Minibinder variants against a DUF1330 domain-containing protein

The target was a DUF1330 domain-containing protein from a SAR86 cluster bacterium.

Target sequence: MSDKDKPVYLVANLAVKDLEDFIQRYGAGVMPQLQKAGAEILAAAQPQLLEGNQGINRTVLIRFPNADIANNWYSSEEYQPLKNLRINELTTSGSAVFVEAFDPDAT

Starting binder sequence: DDEEMAEKFEKMMIALFQIMRLAQKILKNNSNSKVKKIAKKILKKAERFFDLLLKIVRRRLRRRRRQ

Predicted starting complex, target first:
């Protein structure tokens, strides 16, 4: 089965140091890149903790059209400065993963 | 408070991103030139609003850092 037609979700759980700084220096720069990639921001909020103790304050859910587009964006030269800023300066900890969707309806 | 206001700014920027996304889908998927012209106008206005909100956020951040 070709993975070119399956959506891929980015799930990020972040400990953001300063939300205004994160939005201005990271979010504003990333949104045009996501728009060009055809991505959709499904959620970006403080998660409600149901169980566990994660120490995160921001969960982001983004749907990319397929794995190739998602991986090309994540590894792209234009994203790297924003990625490094997020990891090295704007957050104290976190995770970001790609998760492949179930086989979606073509329509 | 400052965190509450930052969340409101983010929600507004995400809403504008969603509007831009919808406008771009119309441009990609629609052959009607009048509809496409309207979608281009919507996209342009949403981009201008996004830039304005970013300026507001940057101004607030500079004020906080100086204090």
């Amino acid at each position: 089965m070709s993975d070119k037609d399956k959506p891929v979700y980015l799930v990020a759980n972040l400990a953001v140091k300063d939300l205004e700084d994160f939005i201005q220096r990271y979010g504003a720069g990333v949104m045009p890149q996501l728009q060009k990639a055809g991505a959709e921001i499904l959620a970006a909020a403080q998660p409600q903790l149901l169980e566990g103790n994660q120490g995160i304050n921001r969960t982001v859910l983004i749907r990319f059209p397929n794995a190739d587009i998602a991986n090309n964006w994540y590894s792209s030269e234009e994203y790297q400065p924003l990625k490094n800023l997020r990891i090295n300066e704007l957050t104290t900890s976190g995770s970001a993963v790609f998760v492949e969707a179930f086989d979606p309806d073509a329509t | 408070d400052d965190e509450e206001m930052a969340e409101k700014f983010e929600k507004m920027m995400i809403a504008l991103f969603q509007i831009m996304r919808l406008a771009q889908k119309i441009l990609k998927n629609n052959s009607n030139s009048k509809v496409k012209k309207i979608a281009k106008k919507i996209l342009k206005k949403a981009e201008r609003f996004f830039d304005l909100l970013l300026k507001i956020v940057r101004r607030r951040l500079r004020r906080r850092r100086r204090q």

All structures and outcomes here were computed rather than measured, and real binding may differ.

The first variant carried p.Arg58Gln and p.Arg64Thr, and predicted binding worsened against the starting design, which remained the parent. On the binder's second helix, Arg58 had rested against target Gln24, and Arg64 had formed salt bridges with target Asp18 and Glu20. The variant could not be placed reliably, but losing positive charge beside those acids was a plausible cost.

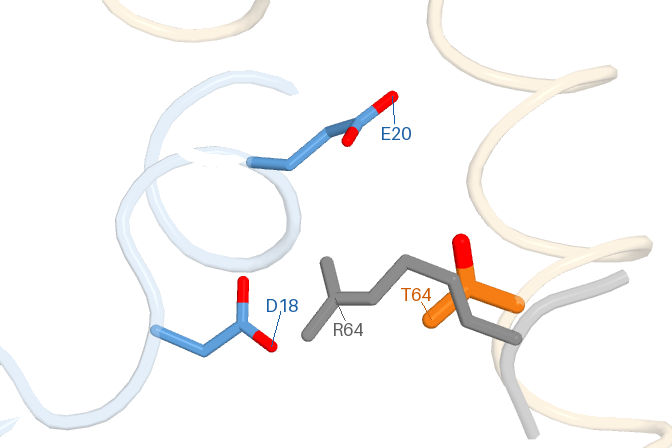
Binder p.Arg64Thr near target Asp18 and Glu20, with the old side chain gray, the new one orange and target residues blue. Here and below, any dashes link polar atoms that lie close in one sampled model; the discussion ignores those that don't recur across predictions.

For p.Phe9Asn, p.Phe50Gly and p.Arg64Asn, the direction of predicted binding was downward, and the parent was kept. Binder Phe9 had lacked a steady partner, while Phe50 had leaned on target Met31. No dependable pose emerged. The lost ring at 50, a helix-weakening glycine and the missing Arg64 charge could each have contributed.

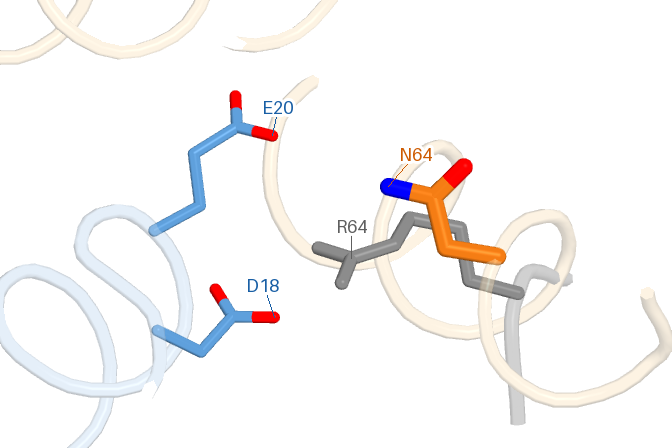
Binder p.Arg64Asn near target Asp18 and Glu20.

Mutations p.Ile14Ala, p.Leu61Glu and p.Arg64Leu were flagged as probably far looser than the parent in the model, and were dropped. Binder Ile14 had only grazed target Met31 and Ala44, whereas Leu61 had lain against target Asp21 and Gln24. The new placement was uncertain, but adding an acid while removing Arg64 may have made this acidic stretch of the target repel the binder.

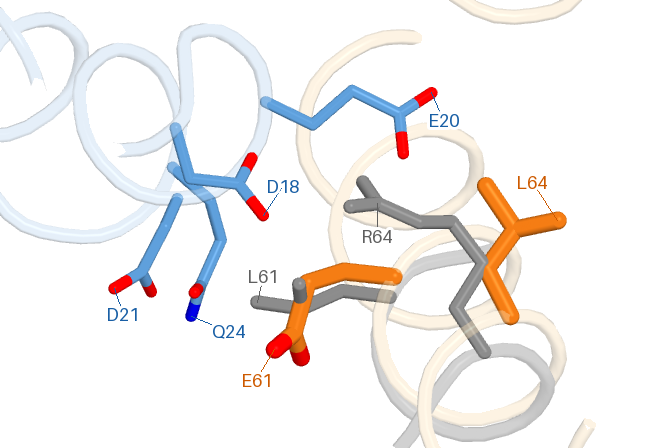
Binder p.Leu61Glu and p.Arg64Leu, overlaid on the parent's pose, near target Asp18, Glu20, Asp21 and Gln24.

With p.Arg21Leu, on the first helix, predicted binding held, and the parent stayed. The arginine had touched target Gln35 and Gly38 and hydrogen-bonded to the backbone of Gly38 and Ala39. Leucine gave up those bonds and settled against target Glu40, suggesting that packing could stand in for polar contacts here.

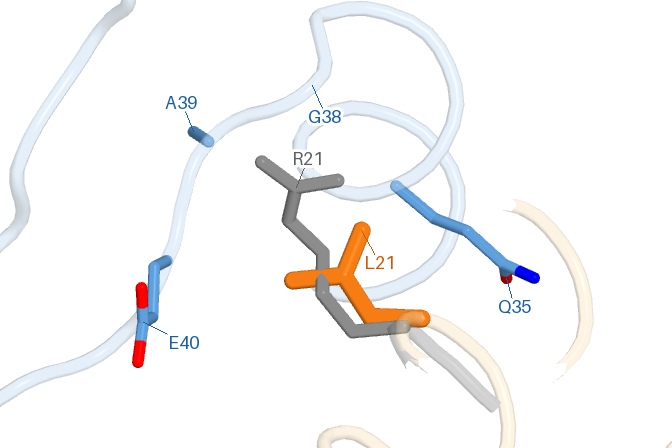
Binder p.Arg21Leu near target Gln35, Gly38, Ala39 and Glu40.

For p.Ala6Asp with p.Arg21Met, expected binding moved sharply downward, and neither was kept. Binder Ala6 had sat against target Leu19 and Glu20, and methionine could not reproduce the hydrogen bonds of binder Arg21. Since leucine had been tolerated at 21, suspicion fell on an aspartate beside target Glu20, although it was not tested alone and the complex was poorly defined.

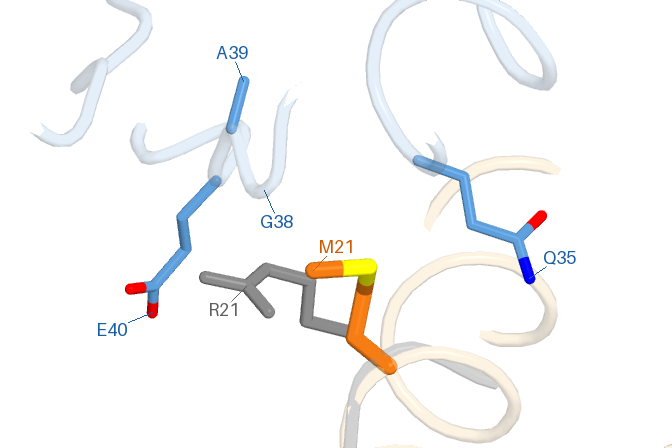
Binder p.Arg21Met near target Gln35, Gly38, Ala39 and Glu40.

The pair p.Phe17Tyr and p.Arg21Tyr was predicted to be tighter than the parent and replaced it. Binder Tyr17 kept the ring contacts with target Met31, Leu34, Gln35 and Ile41 and added hydrogen bonds to the backbone of Leu34, Gln35 and Ala39. Binder Tyr21 lost the arginine's hydrogen bonds but lay along target Gly38, Ala39 and Glu40. Rings tipped with hydroxyls seemed to suit this mix of greasy side chains and exposed backbone, though neither mutation could be credited alone.

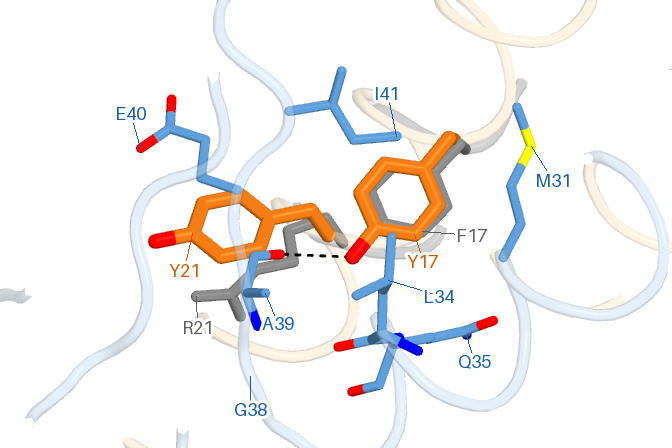
Binder p.Phe17Tyr and p.Arg21Tyr near target Met31, Leu34, Gln35 and Gly38 through Ile41.

Next came p.Tyr21Ala, p.Gln24Ser and p.Arg60Met, and modelled binding worsened greatly, leaving the parent in place. Binder Tyr21 had covered target Gly38 through Glu40, binder Gln24 had met target Gln35, and binder Arg60 had paired with target Glu20. Shorter side chains and a lost charge may have loosened both helices, but there was no trustworthy pose to check.

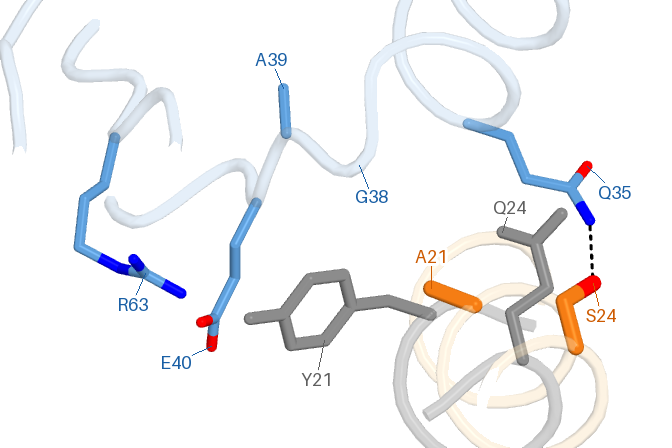
Binder p.Tyr21Ala and p.Gln24Ser near target Gln35, Gly38, Ala39 and Glu40.

For p.Glu3Gln with p.Ala6Gly, the direction of computed binding was upward, and both were carried forward. Binder residue 3 lost a faint contact with target Gln46, and Gly6 only brushed target Leu19, Glu20 and Ile23. Binder Phe9 and Leu61 now reached target Glu20. Removing a methyl group may have let the helices settle differently, or shedding a negative charge may have helped.

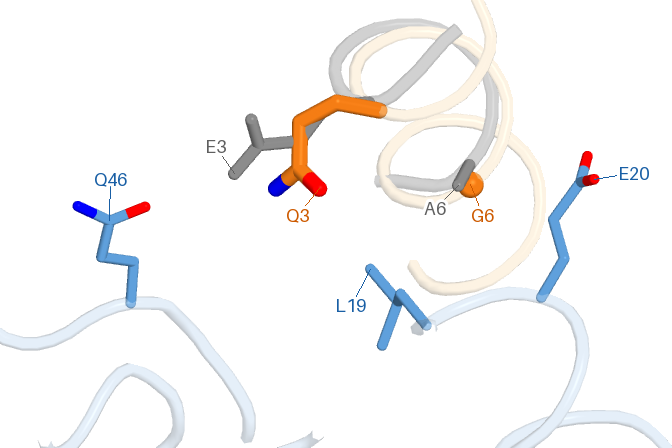
Binder p.Ala6Gly and p.Glu3Gln near target Leu19, Glu20 and Gln46.

Mutations p.Ile14Asn and p.Tyr21Ile were flagged in the prediction as much looser than the parent, and were discarded. Binder Asn14 exchanged packing against target Ala44 for a hydrogen bond to its backbone. Binder Ile21 touched target Gln35 instead of Ala39 and Glu40. Burying a polar amide and giving up the ring's coverage were both possible costs.

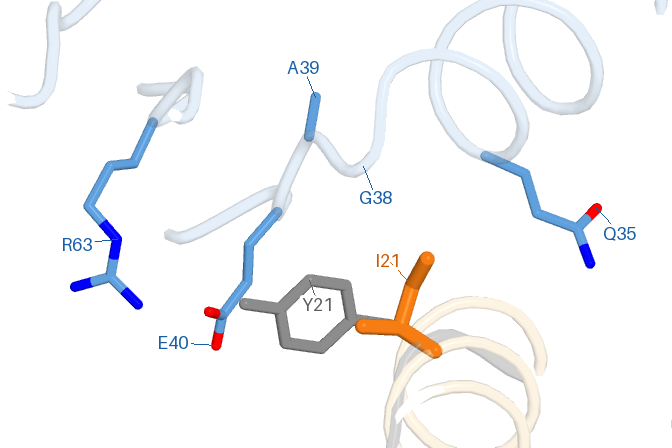
Binder p.Tyr21Ile near target Gln35, Gly38, Ala39 and Glu40.

With p.Glu10Arg, p.Phe50Glu and p.Arg60Lys, predicted binding worsened severely, and the parent stood. Binder Glu10 had formed a salt bridge with target Arg58, so the reversal would bring like charges together. Binder Phe50 had covered target Ala28 and Met31, a poor setting for a carboxylate. Lysine at least preserved the charge facing target Glu20. Without a reliable pose, these remained inferences.

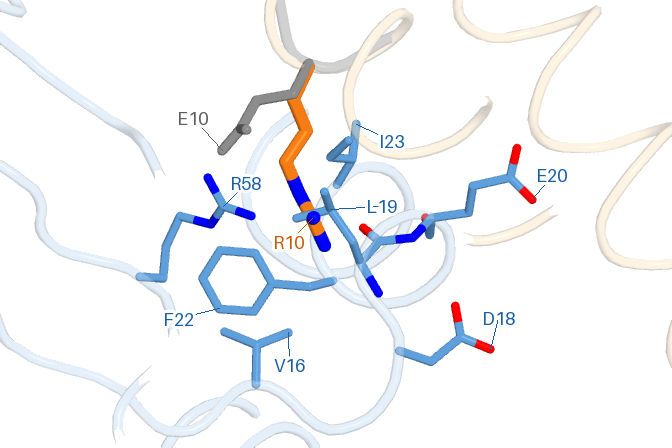
Binder p.Glu10Arg, overlaid on the parent's pose, near target Leu19, Ile23 and Arg58.

For p.Met20Gln with p.Arg60Ser, expected binding showed no clear direction, and neither was adopted. Binder residue 20 skimmed target Gln35 before and after. Binder Ser60 replaced the salt bridge to target Glu20 with a hydrogen bond, suggesting that this position did not require a positive charge.

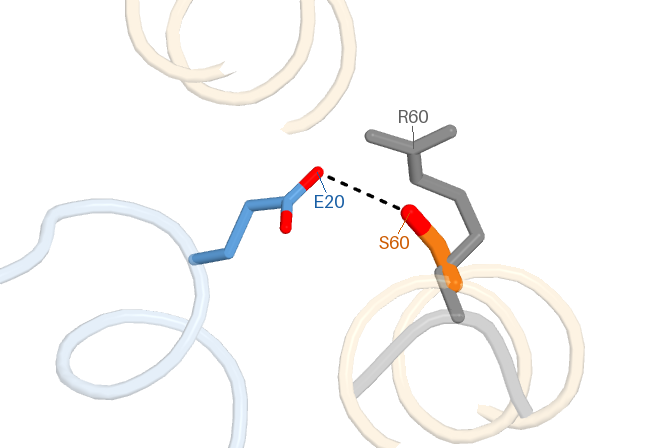
Binder p.Arg60Ser near target Glu20.

Mutation p.Lys11Asp was modelled as probably indistinguishable from the parent, which was retained. Neither side chain made lasting contact with the target from this first-helix position, which likely explained why even a charge reversal was tolerated.

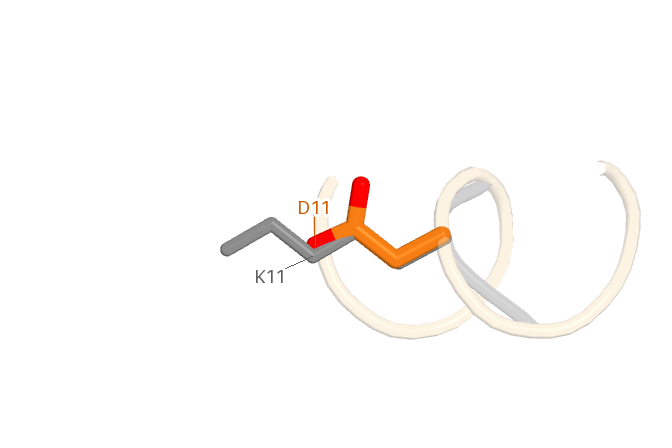
Binder p.Lys11Asp, with no target residue close enough to be drawn.

The next mutation was p.Tyr17His, and computed binding held, so tyrosine stayed. Histidine kept contact with target Met31, Glu40 and Ile41, let go of Leu34, Gln35 and Ala39, and hydrogen-bonded to the Ile41 backbone instead. A smaller polar ring apparently could do comparable work through a different backbone partner.

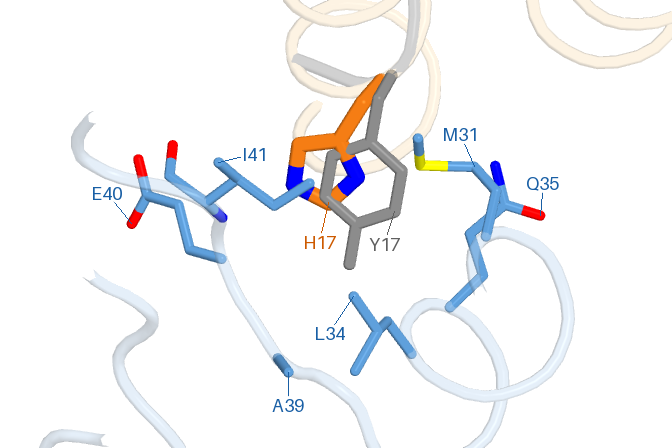
Binder p.Tyr17His near target Met31, Leu34, Gln35, Ala39, Glu40 and Ile41.

For p.Glu7Asp with p.Gln24Glu, predicted binding moved neither up nor down, and the parent was unchanged. The shorter binder Asp7 scarcely reached target Leu19, while binder Glu24 stayed against target Gln35 and added a hydrogen bond. Binder Arg64 lost its salt bridge to target Glu20. These changes were either minor or offset one another.

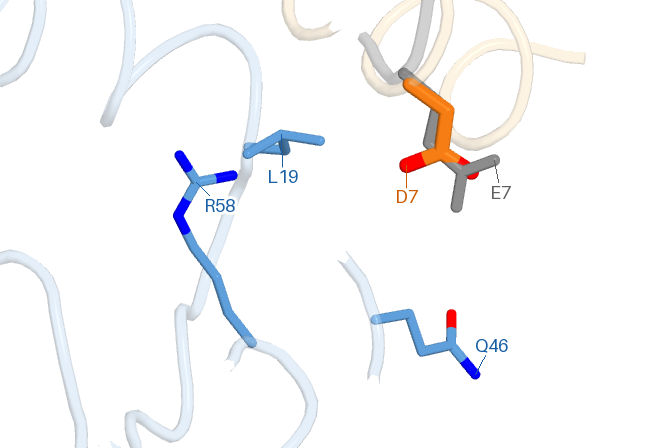
Binder p.Glu7Asp near target Leu19, Gln46 and Arg58.

Mutation p.Gly6Arg was flagged as far looser than the parent in the model and was rejected. Where glycine had hardly touched the target, arginine pressed against Glu20 without forming a salt bridge. Binder Glu7 lost target Leu19, and binder Phe9 lost target Glu20. Bulk here seemed to displace neighbouring contacts, despite an apparently suitable charge.

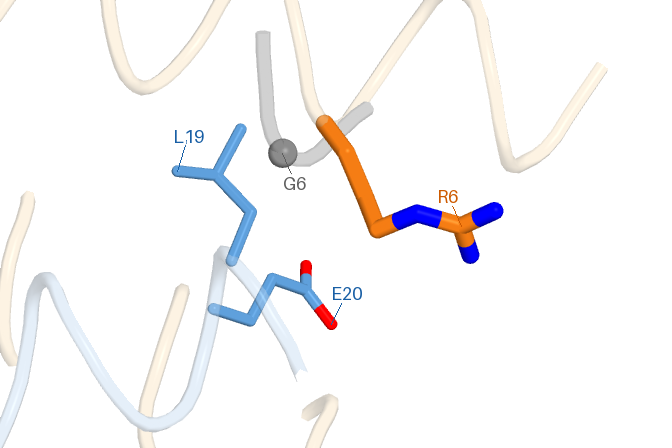
Binder p.Gly6Arg near target Leu19 and Glu20.

With p.Arg60His, predicted binding improved, and this variant became the parent. Histidine traded the salt bridge with target Glu20 for a hydrogen bond plus packing. Along the same helix, binder Leu54 gained packing and binder Arg58 a hydrogen bond with target Gln24, while binder Val57 reached target Ile23. The serine variant had also hydrogen-bonded to Glu20 without a gain, so the compact ring may have helped by seating the helix better.

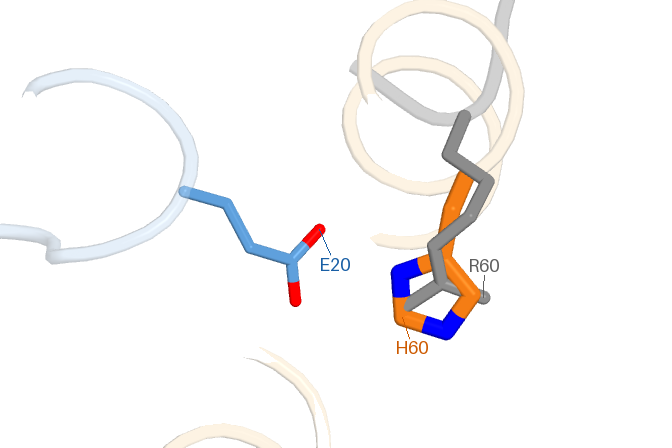
Binder p.Arg60His near target Glu20.

For p.Ile14Leu, p.Ile19Val and p.Gln24Asn, modelled binding moved upward, and all three entered the parent. Binder Leu14 reached target Ile41 as well as Ala44, binder Asn24 replaced packing with a hydrogen bond to target Gln35, and binder residue 19 still had no steady partner. Binder Gln18 also gained a hydrogen bond to target Glu40. A better hydrophobic fit at 14 was plausible but was not isolated.

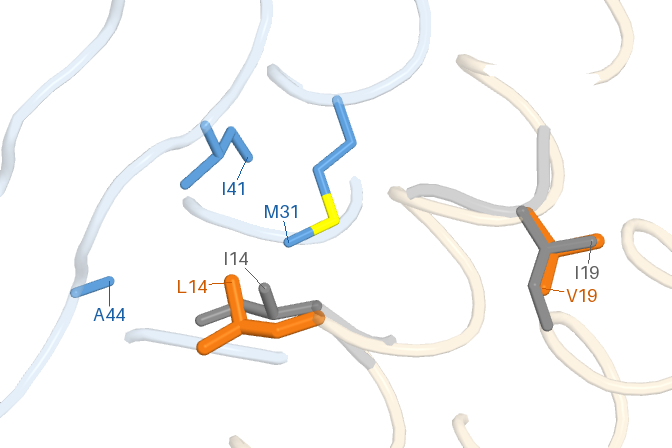
Binder p.Ile14Leu and p.Ile19Val, shown with target Met31, Ile41 and Ala44.

The pair p.Glu10Leu and p.Arg65Lys was predicted to be about as tight as the parent and was not taken up. Binder Leu10 lay against target Ile23 and Arg58, and binder Glu7 took over the salt bridge to that arginine, perhaps compensating. Binder Lys65 kept the pairing with target Asp18 but lost Asp21.

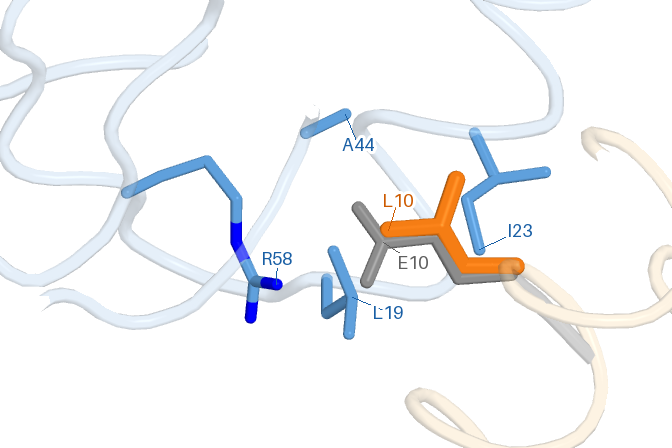
Binder p.Glu10Leu near target Leu19, Ile23, Ala44 and Arg58.

With p.Tyr17Ala and p.Gln18Trp, expected binding worsened greatly, and the parent was kept. Alanine removed the ring that had nestled among target Met31, Leu34, Gln35 and Ile41, while bulky tryptophan replaced a glutamine bonded to target Glu40. The model found no convincing placement. Uncovering the hydrophobic patch was a likely cause, though crowding by tryptophan could not be excluded.

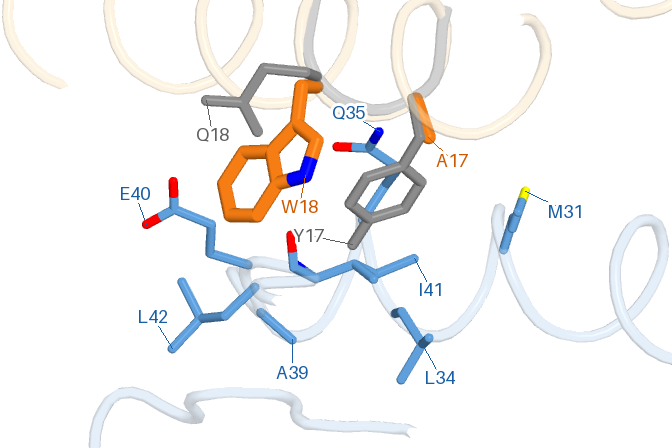
Binder p.Tyr17Ala and p.Gln18Trp, overlaid on the parent's pose, near target Met31, Leu34, Gln35, Glu40 and Ile41.

The best design overall carried p.Glu3Gln, p.Ala6Gly, p.Ile14Leu, p.Phe17Tyr, p.Ile19Val, p.Arg21Tyr, p.Gln24Asn and p.Arg60His. It was predicted to bind far better than the start, with a confidently modelled interface.

Final binder sequence: DDQEMGEKFEKMMLALYQVMYLANKILKNNSNSKVKKIAKKILKKAERFFDLLLKIVRRHLRRRRRQ

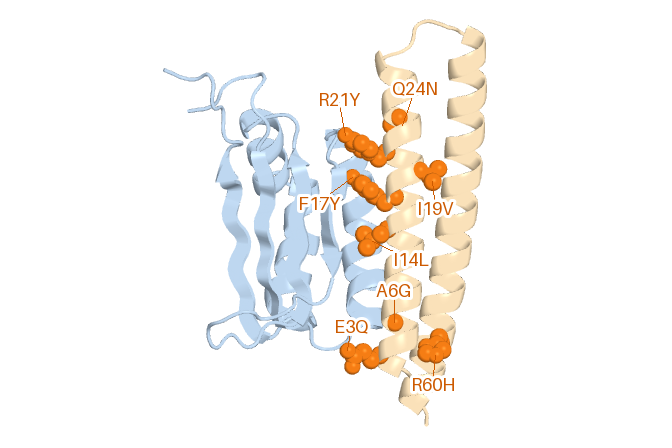
The whole final complex, with the target pale blue, the binder pale orange and side chains that differ from the start as orange spheres.

On the binder's first helix, the predictions favored a ring able to hydrogen-bond at 17, tyrosine or histidine, against target Met31 and Ile41. Beside it, hydrophobic binder Met13 covered target Ile23, Ala28 and Met31, binder Leu14 met target Ile41 and Ala44, and binder Tyr21 lay over target Ala39 and Glu40. Binder position 6 did best small. Position 10 accepted glutamate or leucine, with a binder acid paired to target Arg58 in either case.

On the second helix, the favored designs kept Phe50 over target Ala28 and Met31, histidine at 60 against target Glu20, and positive side chains at 64 and 65 facing target Asp18, Glu20 and Asp21.

The clearest thing to avoid was a bulky arginine at binder position 6. On evidence from combined mutations only, the predictions also disfavored acids at binder positions 6, 50 and 61, a positive charge at 10, alanine or asparagine at 14, alanine at 17 or 21, and the loss of Arg64.